Q: One tyrosine on a loop of the target, a DUF1934 family protein from Gemella, is surrounded by side chains from the binder, a nanobody. Both chains are numbered sequentially, without an antibody scheme.

The target is: MNIKIITYVDNKKLLSEKYDGIYIECDKKYILEYTDKNKKKYKIVIDKNKDNVSIIKEGNSMDISGAKSLSVYGTDYGVINLETKLLNVEKLERNNFVRFEIIYKLYFSKFDSQENKLQILININS

The starting binder is: QVQLQESGGGLVQAGGSLRLSCAASGRGFSRYIIGWFRKAPGKEREFVAAIFAGNGTTYYADSVKGRFAFSRDNAKNTVYLQMNSLKPEDTAVYYCVAERLLAVGGRYIPTPKYWGQGTQVTVSS

Predicted starting complex, target first:
């Protein structure tokens, strides 16, 4: 399946990327699996009740929920933990595609944050 | 996007102490990783220490752990590197370096590094 991911930071488009992957709808979850250009595998799990999104990369999980939670990032200097908070999850489904919009805050400090938006377009056509 | 003003270098005897300062101008101090690299004659530039200004997470090279310590003053957008138990091998030009932390969708995206002009630290025996 063709997967397009558009990333916004504070309503400014940062990245537009295309991947090959799979999309699976389970009983309580939507699951997306894809490989980036560096051959790193990603898994995005979206709860159908829209209260949690997990991004899983090589066994590490970034859990984004309505309560503030810690997300782990690797930098050139080492690991850093940043707080995130889920704001909104929307799904739109049509005959040929599924679209998700995931909006969350990333906190640099107690009072300094950015709003991240992921728009995920999945082409279901074969 | 950020300008860096370094200070605090000088000449000191072995076993002595110095405190380096790096003042960052511009917006978004809490979004920067700010650190120090050093360059000694005949050696490659090497990482010394870094701090994330937002939450205070620190990183140290093995050669300076236990001797060097970061602190910050958020009101002045300034970081300080306290250098204790100095050795002649610590002699170098110390450069303040800043880069903006850009984290989206479970990954870190590299951003340009901003370099200060450097400050000389000389440790005599």
């Amino acid at each position: 399946m063709n997967i397009k991911i558009i990333t916004y930071v504070d309503n400014k488009k940062l990245l537009s990327e295309k991947y090959d992957g799979i999309y699976i709808e389970c009983d309580k979850k939507y699951i997306l699996e894809y490989t980036d250009k560096n051959k790193k595998k990603y898994k995005i799990v979206i709860d159908k009740n829209k209260d949690n999104v997990s991004i899983i990369k090589e066994g590490n999980s970034m859990d984004i929920s309505g309560a503030k939670s810690l997300s782990v990032y690797g930098t050139d200097y080492g690991v850093i933990n940043l707080e995130t908070k889920l704001l909104n999850v929307e799904k739109l489904e049509r005959n040929n595609f599924v679209r998700f919009e995931i909006i969350y805050k990333l906190y640099f400090s107690k009072f300094d944050s950015q709003e991240n938006k992921l728009q995920i377009l999945i082409n279901i056509n074969s | 996007q950020v300008q860096l003003q370094e200070s605090g270098g000088g000449l000191v005897q072995a076993g002595g102490s110095l405190r380096l300062s790096c003042a960052a101008s511009g917006r978004g101090f809490s979004r920067y990783i700010i650190g120090w690299f050093r360059k000694a004659p005949g050696k490659e530039r090497e990482f010394v220490a870094a701090i994330f200004a937002g939450n205070g997470t620190t990183y140290y090279a093995d050669s300076v752990k236990g001797r060097f310590a970061f602190s910050r003053d958020n009101a002045k957008n300034t970081v300080y590197l306290q250098m204790n138990s100095l050795k002649p091998e610590d002699t170098a030009v110390y450069y303040c370096v800043a880069e903006r932390l850009l984290a989206v969708g479970g990954r870190y995206i590299p951003t340009p590094k901003y370099w200060g002009q450097g400050t000389q630290v000389t440790v005599s025996s």

What holds that tyrosine?

A: The target's Tyr77 rests against the binder's Ile33, Phe37, Phe47, Ala50, Tyr59 and Glu99. Nearby, the binder's CDR3 loop lies across the target's strands. All structures and outcomes here are computed rather than measured, so real binding may differ.

Q: Taking the start as the working design, is this binder improved by F52N?

A: It appears not; predicted binding worsens. In CDR2, Phe52 lies against the target's Ile80, Leu82 and Phe108, whereas asparagine finds no lasting partner. A small polar group probably cannot cover this greasy patch.

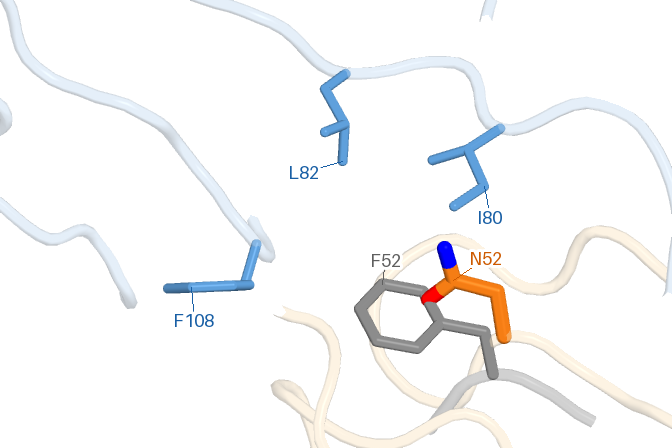
F52N beside the target's Ile80, Leu82 and Phe108, with the old side chain gray, the new one orange and target residues blue. Throughout, dashed lines are the polar contacts of just the one model drawn; some don't hold up in repeat predictions, and the text doesn't count them.

Q: Would the Y108R variant lose grip on the target?

A: No, its predicted grip stays about the same. Like the tyrosine, this CDR3 arginine touches the target's Thr75. It adds a hydrogen bond to the target's Gly74 backbone and a salt bridge with Asp76, but such pairings may barely repay the cost of shedding water.

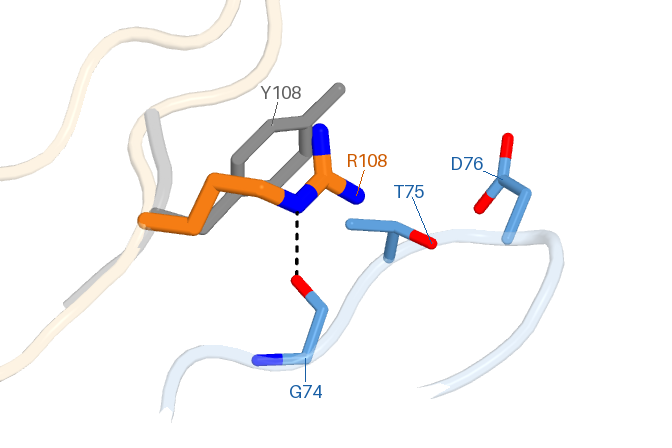
Y108R with the target's Gly74, Thr75 and Asp76.

Q: Does the G106A variant hold on more tightly?

A: Seemingly not; its modelled grip stays similar. Gly106 in CDR3 only grazes the target, and alanine's methyl group reaches the target's Ile55, apparently too small an addition to matter.

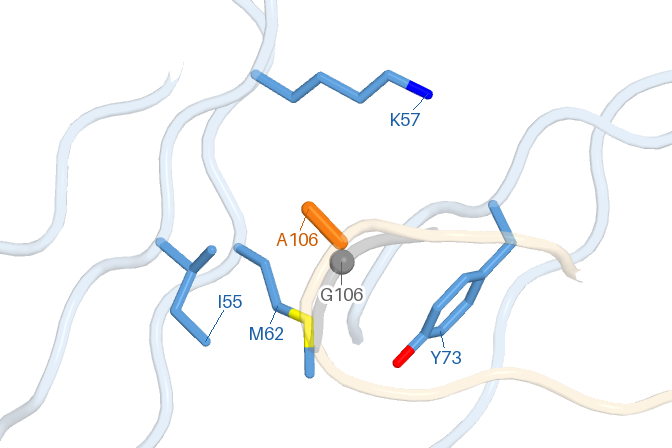
G106A near the target's Ile55, Lys57, Met62 and Tyr73.

Q: How does A103V rate for binding?

A: Neutral, by prediction. Valine keeps this CDR3 position's contact with the target's Tyr73 and its backbone hydrogen bonds to Gln114 and Asn116. It also reaches the target's Leu106, but the binder's Val104 leaves the target's Leu14, perhaps offsetting that.

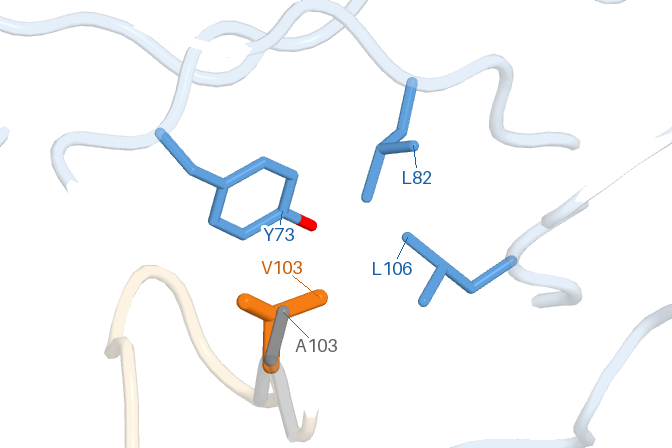
A103V among the target's Tyr73, Leu82 and Leu106.

Q: Is A53P bad news for binding?

A: Yes, very bad news in the prediction. Ala53 in CDR2 has no stable contact. Proline meets the target's Phe108, but the binder's Phe52 shifts off that residue and Leu82, toward Thr75 and Tyr77. The rigid proline plausibly pulls its neighbour out of place.

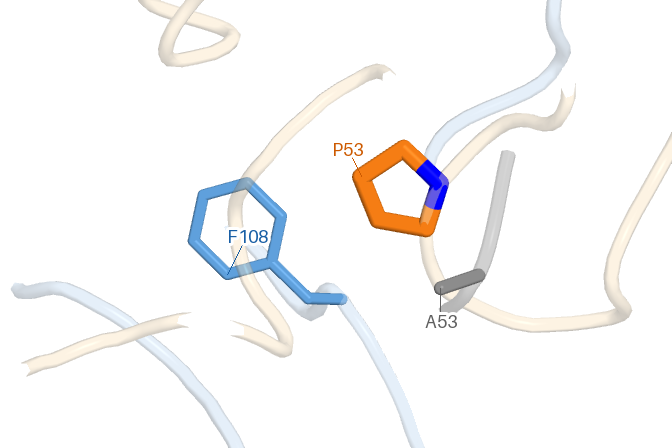
A53P next to the target's Phe108.

Q: Is the I33P variant worse at binding than the working design?

A: Yes, it is predicted to be far worse. Ile33 in CDR1 helps enclose the target's Tyr77, and with proline no reliable bound arrangement emerges. Proline lacks a backbone NH and may distort the binder here.

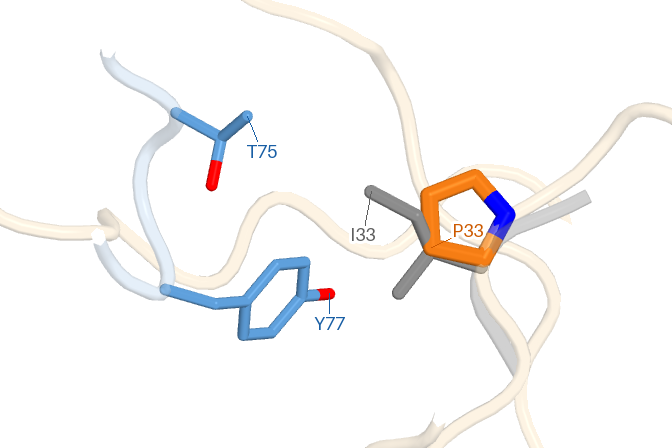
I33P, laid onto the earlier design's pose, with the target's Thr75 and Tyr77.

Q: Does E99M improve the binder?

A: It appears not; computed binding worsens sharply. Glu99 in CDR3 touches and hydrogen-bonds to the target's Tyr77. Methionine is a poor hydrogen-bond partner, which may matter, but the variant's placement is too uncertain to establish a cause.

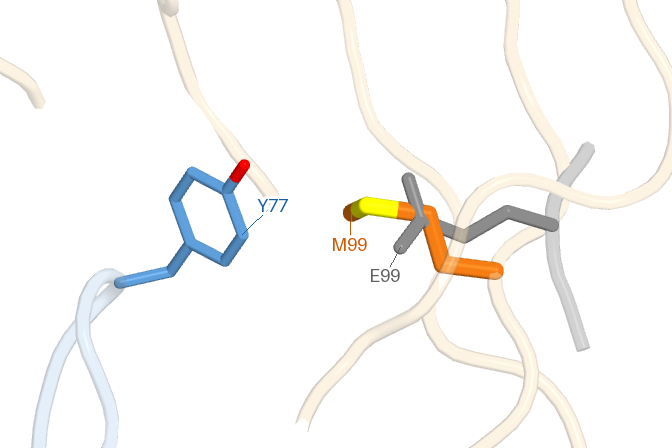
E99M beside the target's Tyr77.

Q: Would V104T loosen the binder's grip?

A: No, the expected grip is much the same. In CDR3, Val104 contacts the target's Thr7 and Leu14, while threonine contacts Thr7 and Val9. Their similar branched shapes probably make them interchangeable.

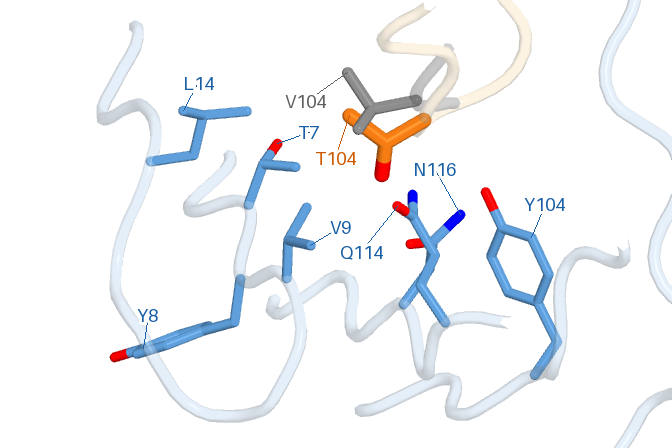
V104T with the target's Thr7, Val9, Leu14 and surrounding residues.

Q: Does the G54R variant hold the target more tightly?

A: Seemingly not; its predicted grip loosens greatly. Gly54 in CDR2 just brushes the target's Phe108 and Ser109, and arginine leaves the complex without a convincing arrangement. The loop may need glycine's small size or backbone freedom.

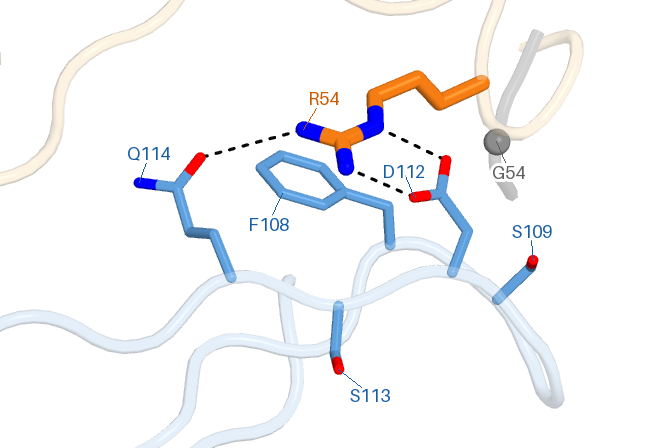
G54R near the target's Phe108, Ser109, Asp112, Ser113 and Gln114.

Q: How would you rate G106E?

A: Most likely neutral for modelled binding. Where glycine hardly touches, glutamate lies against the target's Tyr42, Ile55 and Lys57 and hydrogen-bonds to Tyr42. As with alanine, extra contact brings no clear benefit, suggesting a tolerant position.

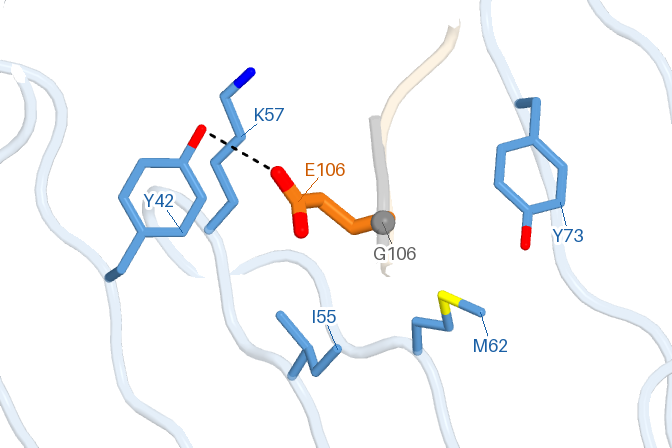
G106E among the target's Tyr42, Ile55, Lys57, Met62 and Tyr73.

Q: Is Y108F bad news for binding?

A: No, the prediction is good news, and this swap enters the working design. The binder's Tyr108 rests on the target's Thr75; phenylalanine also reaches Tyr73, Ile80 and Leu82. Without the hydroxyl, the ring can presumably settle into a hydrophobic patch that neither tyrosine nor arginine exploits.

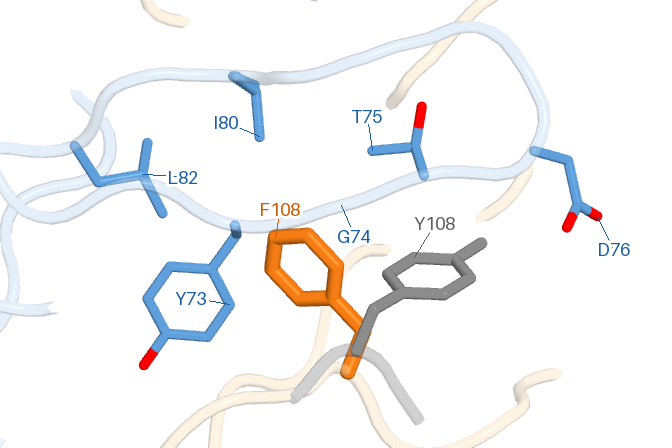
Y108F with the target's Tyr73, Thr75, Ile80, Leu82 and their neighbours.

Q: Does the Y59S variant bind worse than this new working design?

A: Yes, far worse by prediction. Tyr59 in CDR2 covers the target's Tyr77 and Gly78 and hydrogen-bonds to the Val79 backbone. Serine only bonds to the target's Tyr77 backbone, so the ring's bulk and reach seem important.

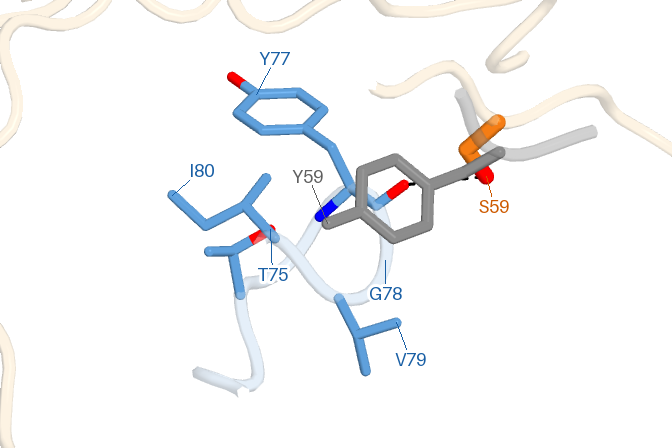
Y59S beside the target's Thr75, Tyr77, Gly78, Val79 and Ile80.

Q: Is the binder improved by L101D?

A: It appears not; predicted binding falls steeply. Leu101 in CDR3 leans on the target's Phe108, whereas aspartate sits against Tyr73 and Thr75. The binder's Phe37 also loses the target's Tyr77. A charge probably fits badly in these largely nonpolar surroundings.

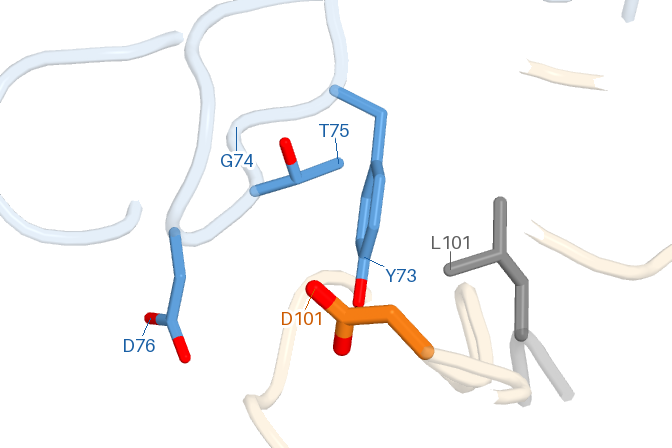
L101D, with the old binder laid onto the new pose, near the target's Tyr73, Gly74, Thr75 and Asp76.

Q: Would the L101M variant lose grip?

A: Yes, its grip is expected to loosen. Methionine trades leucine's contact with the target's Phe108 for Ile80, and the binder's Val104 loses a backbone hydrogen bond to the target's Tyr73. Hydrophobicity alone seems insufficient here.

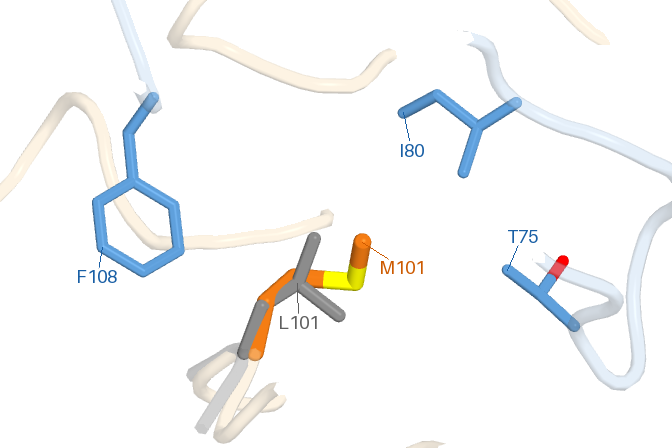
L101M with the target's Thr75, Ile80 and Phe108.

Q: Does the G54L variant hold on more tightly?

A: Seemingly not; its computed grip is far looser. Leucine presses on the target's Phe108, which glycine only skims. However, the binder's Phe52 loses that same residue, and its Asn55 loses a hydrogen bond to the target's Asn81 backbone. Together with arginine's result, this suggests that large side chains disrupt the loop's fit.

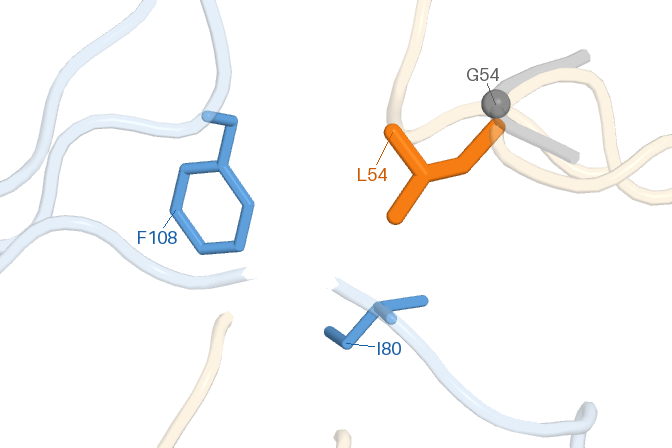
G54L, with the old binder laid onto the new pose, beside the target's Ile80 and Phe108.

Q: How does G105V rate for binding?

A: Beneficial, by prediction, and it joins Y108F in the working design. Gly105 in CDR3 makes only glancing contacts, while valine nestles against the target's Ile55 and Leu118. It probably fills an empty hydrophobic space, and no other contact is lost.

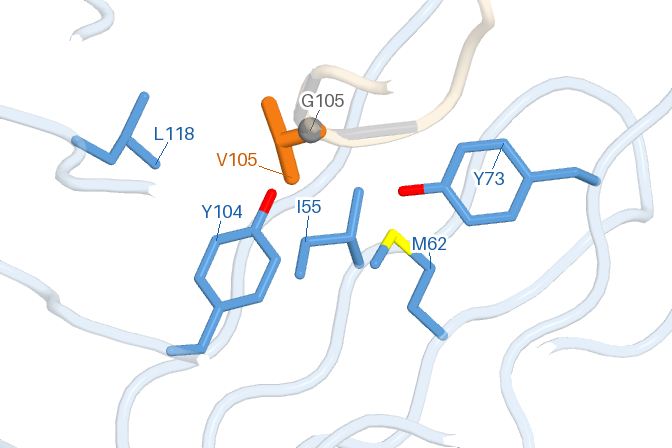
G105V among the target's Ile55, Met62, Tyr73, Tyr104 and Leu118.

Q: On this updated design, is L101M bad news?

A: Yes, predicted binding again worsens. This time methionine touches the target's Phe108 just as leucine does, so the contacts don't explain the drop. Leucine's branched, less flexible shape may simply fit better.

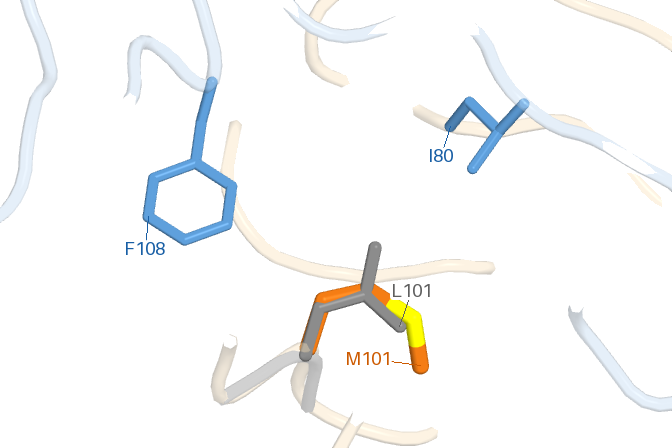
L101M near the target's Ile80 and Phe108.

Q: Which design comes out best overall?

A: The one carrying Y108F and G105V. It is predicted to bind far better than the start, with a confidently modelled interface.

Its sequence is: QVQLQESGGGLVQAGGSLRLSCAASGRGFSRYIIGWFRKAPGKEREFVAAIFAGNGTTYYADSVKGRFAFSRDNAKNTVYLQMNSLKPEDTAVYYCVAERLLAVVGRFIPTPKYWGQGTQVTVSS

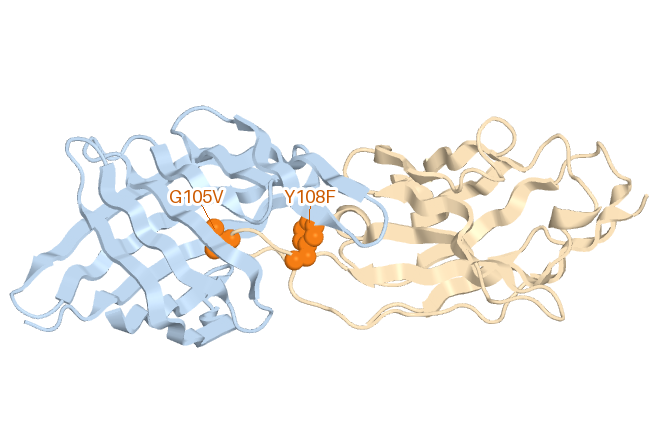
The whole final complex, with the target pale blue, the binder pale orange and the side chains that differ from the start as orange spheres.

Q: What does this target want from a binder?

A: The predictions favor enclosing the target's Tyr77 with the binder's Ile33, Phe37, Phe47, Ala50 and aromatic Tyr59. They also favor the binder's Glu99 over methionine, though for unclear reasons: in the final design it no longer bonds to Tyr77 and sits near the target's like-charged Asp76.

On the target's strands, they favor well-fitted nonpolar side chains. The binder needs phenylalanine at 52 and 108 over the target's Ile80 and Leu82, leucine at 101 against the target's Phe108, and valine at 105 against the target's Ile55 and Leu118. Salt bridges from the binder's Arg31 and Arg107 to the target's Asp112 and Glu17 accompany this core, though no variant tests them.

Binder positions 103, 104 and 106 tolerate the swaps tried, without predicted gain. The changes to avoid in the binder are proline at 33 or 53, bulk at 54, small polar residues at 52 or 59, and aspartate or methionine at 101.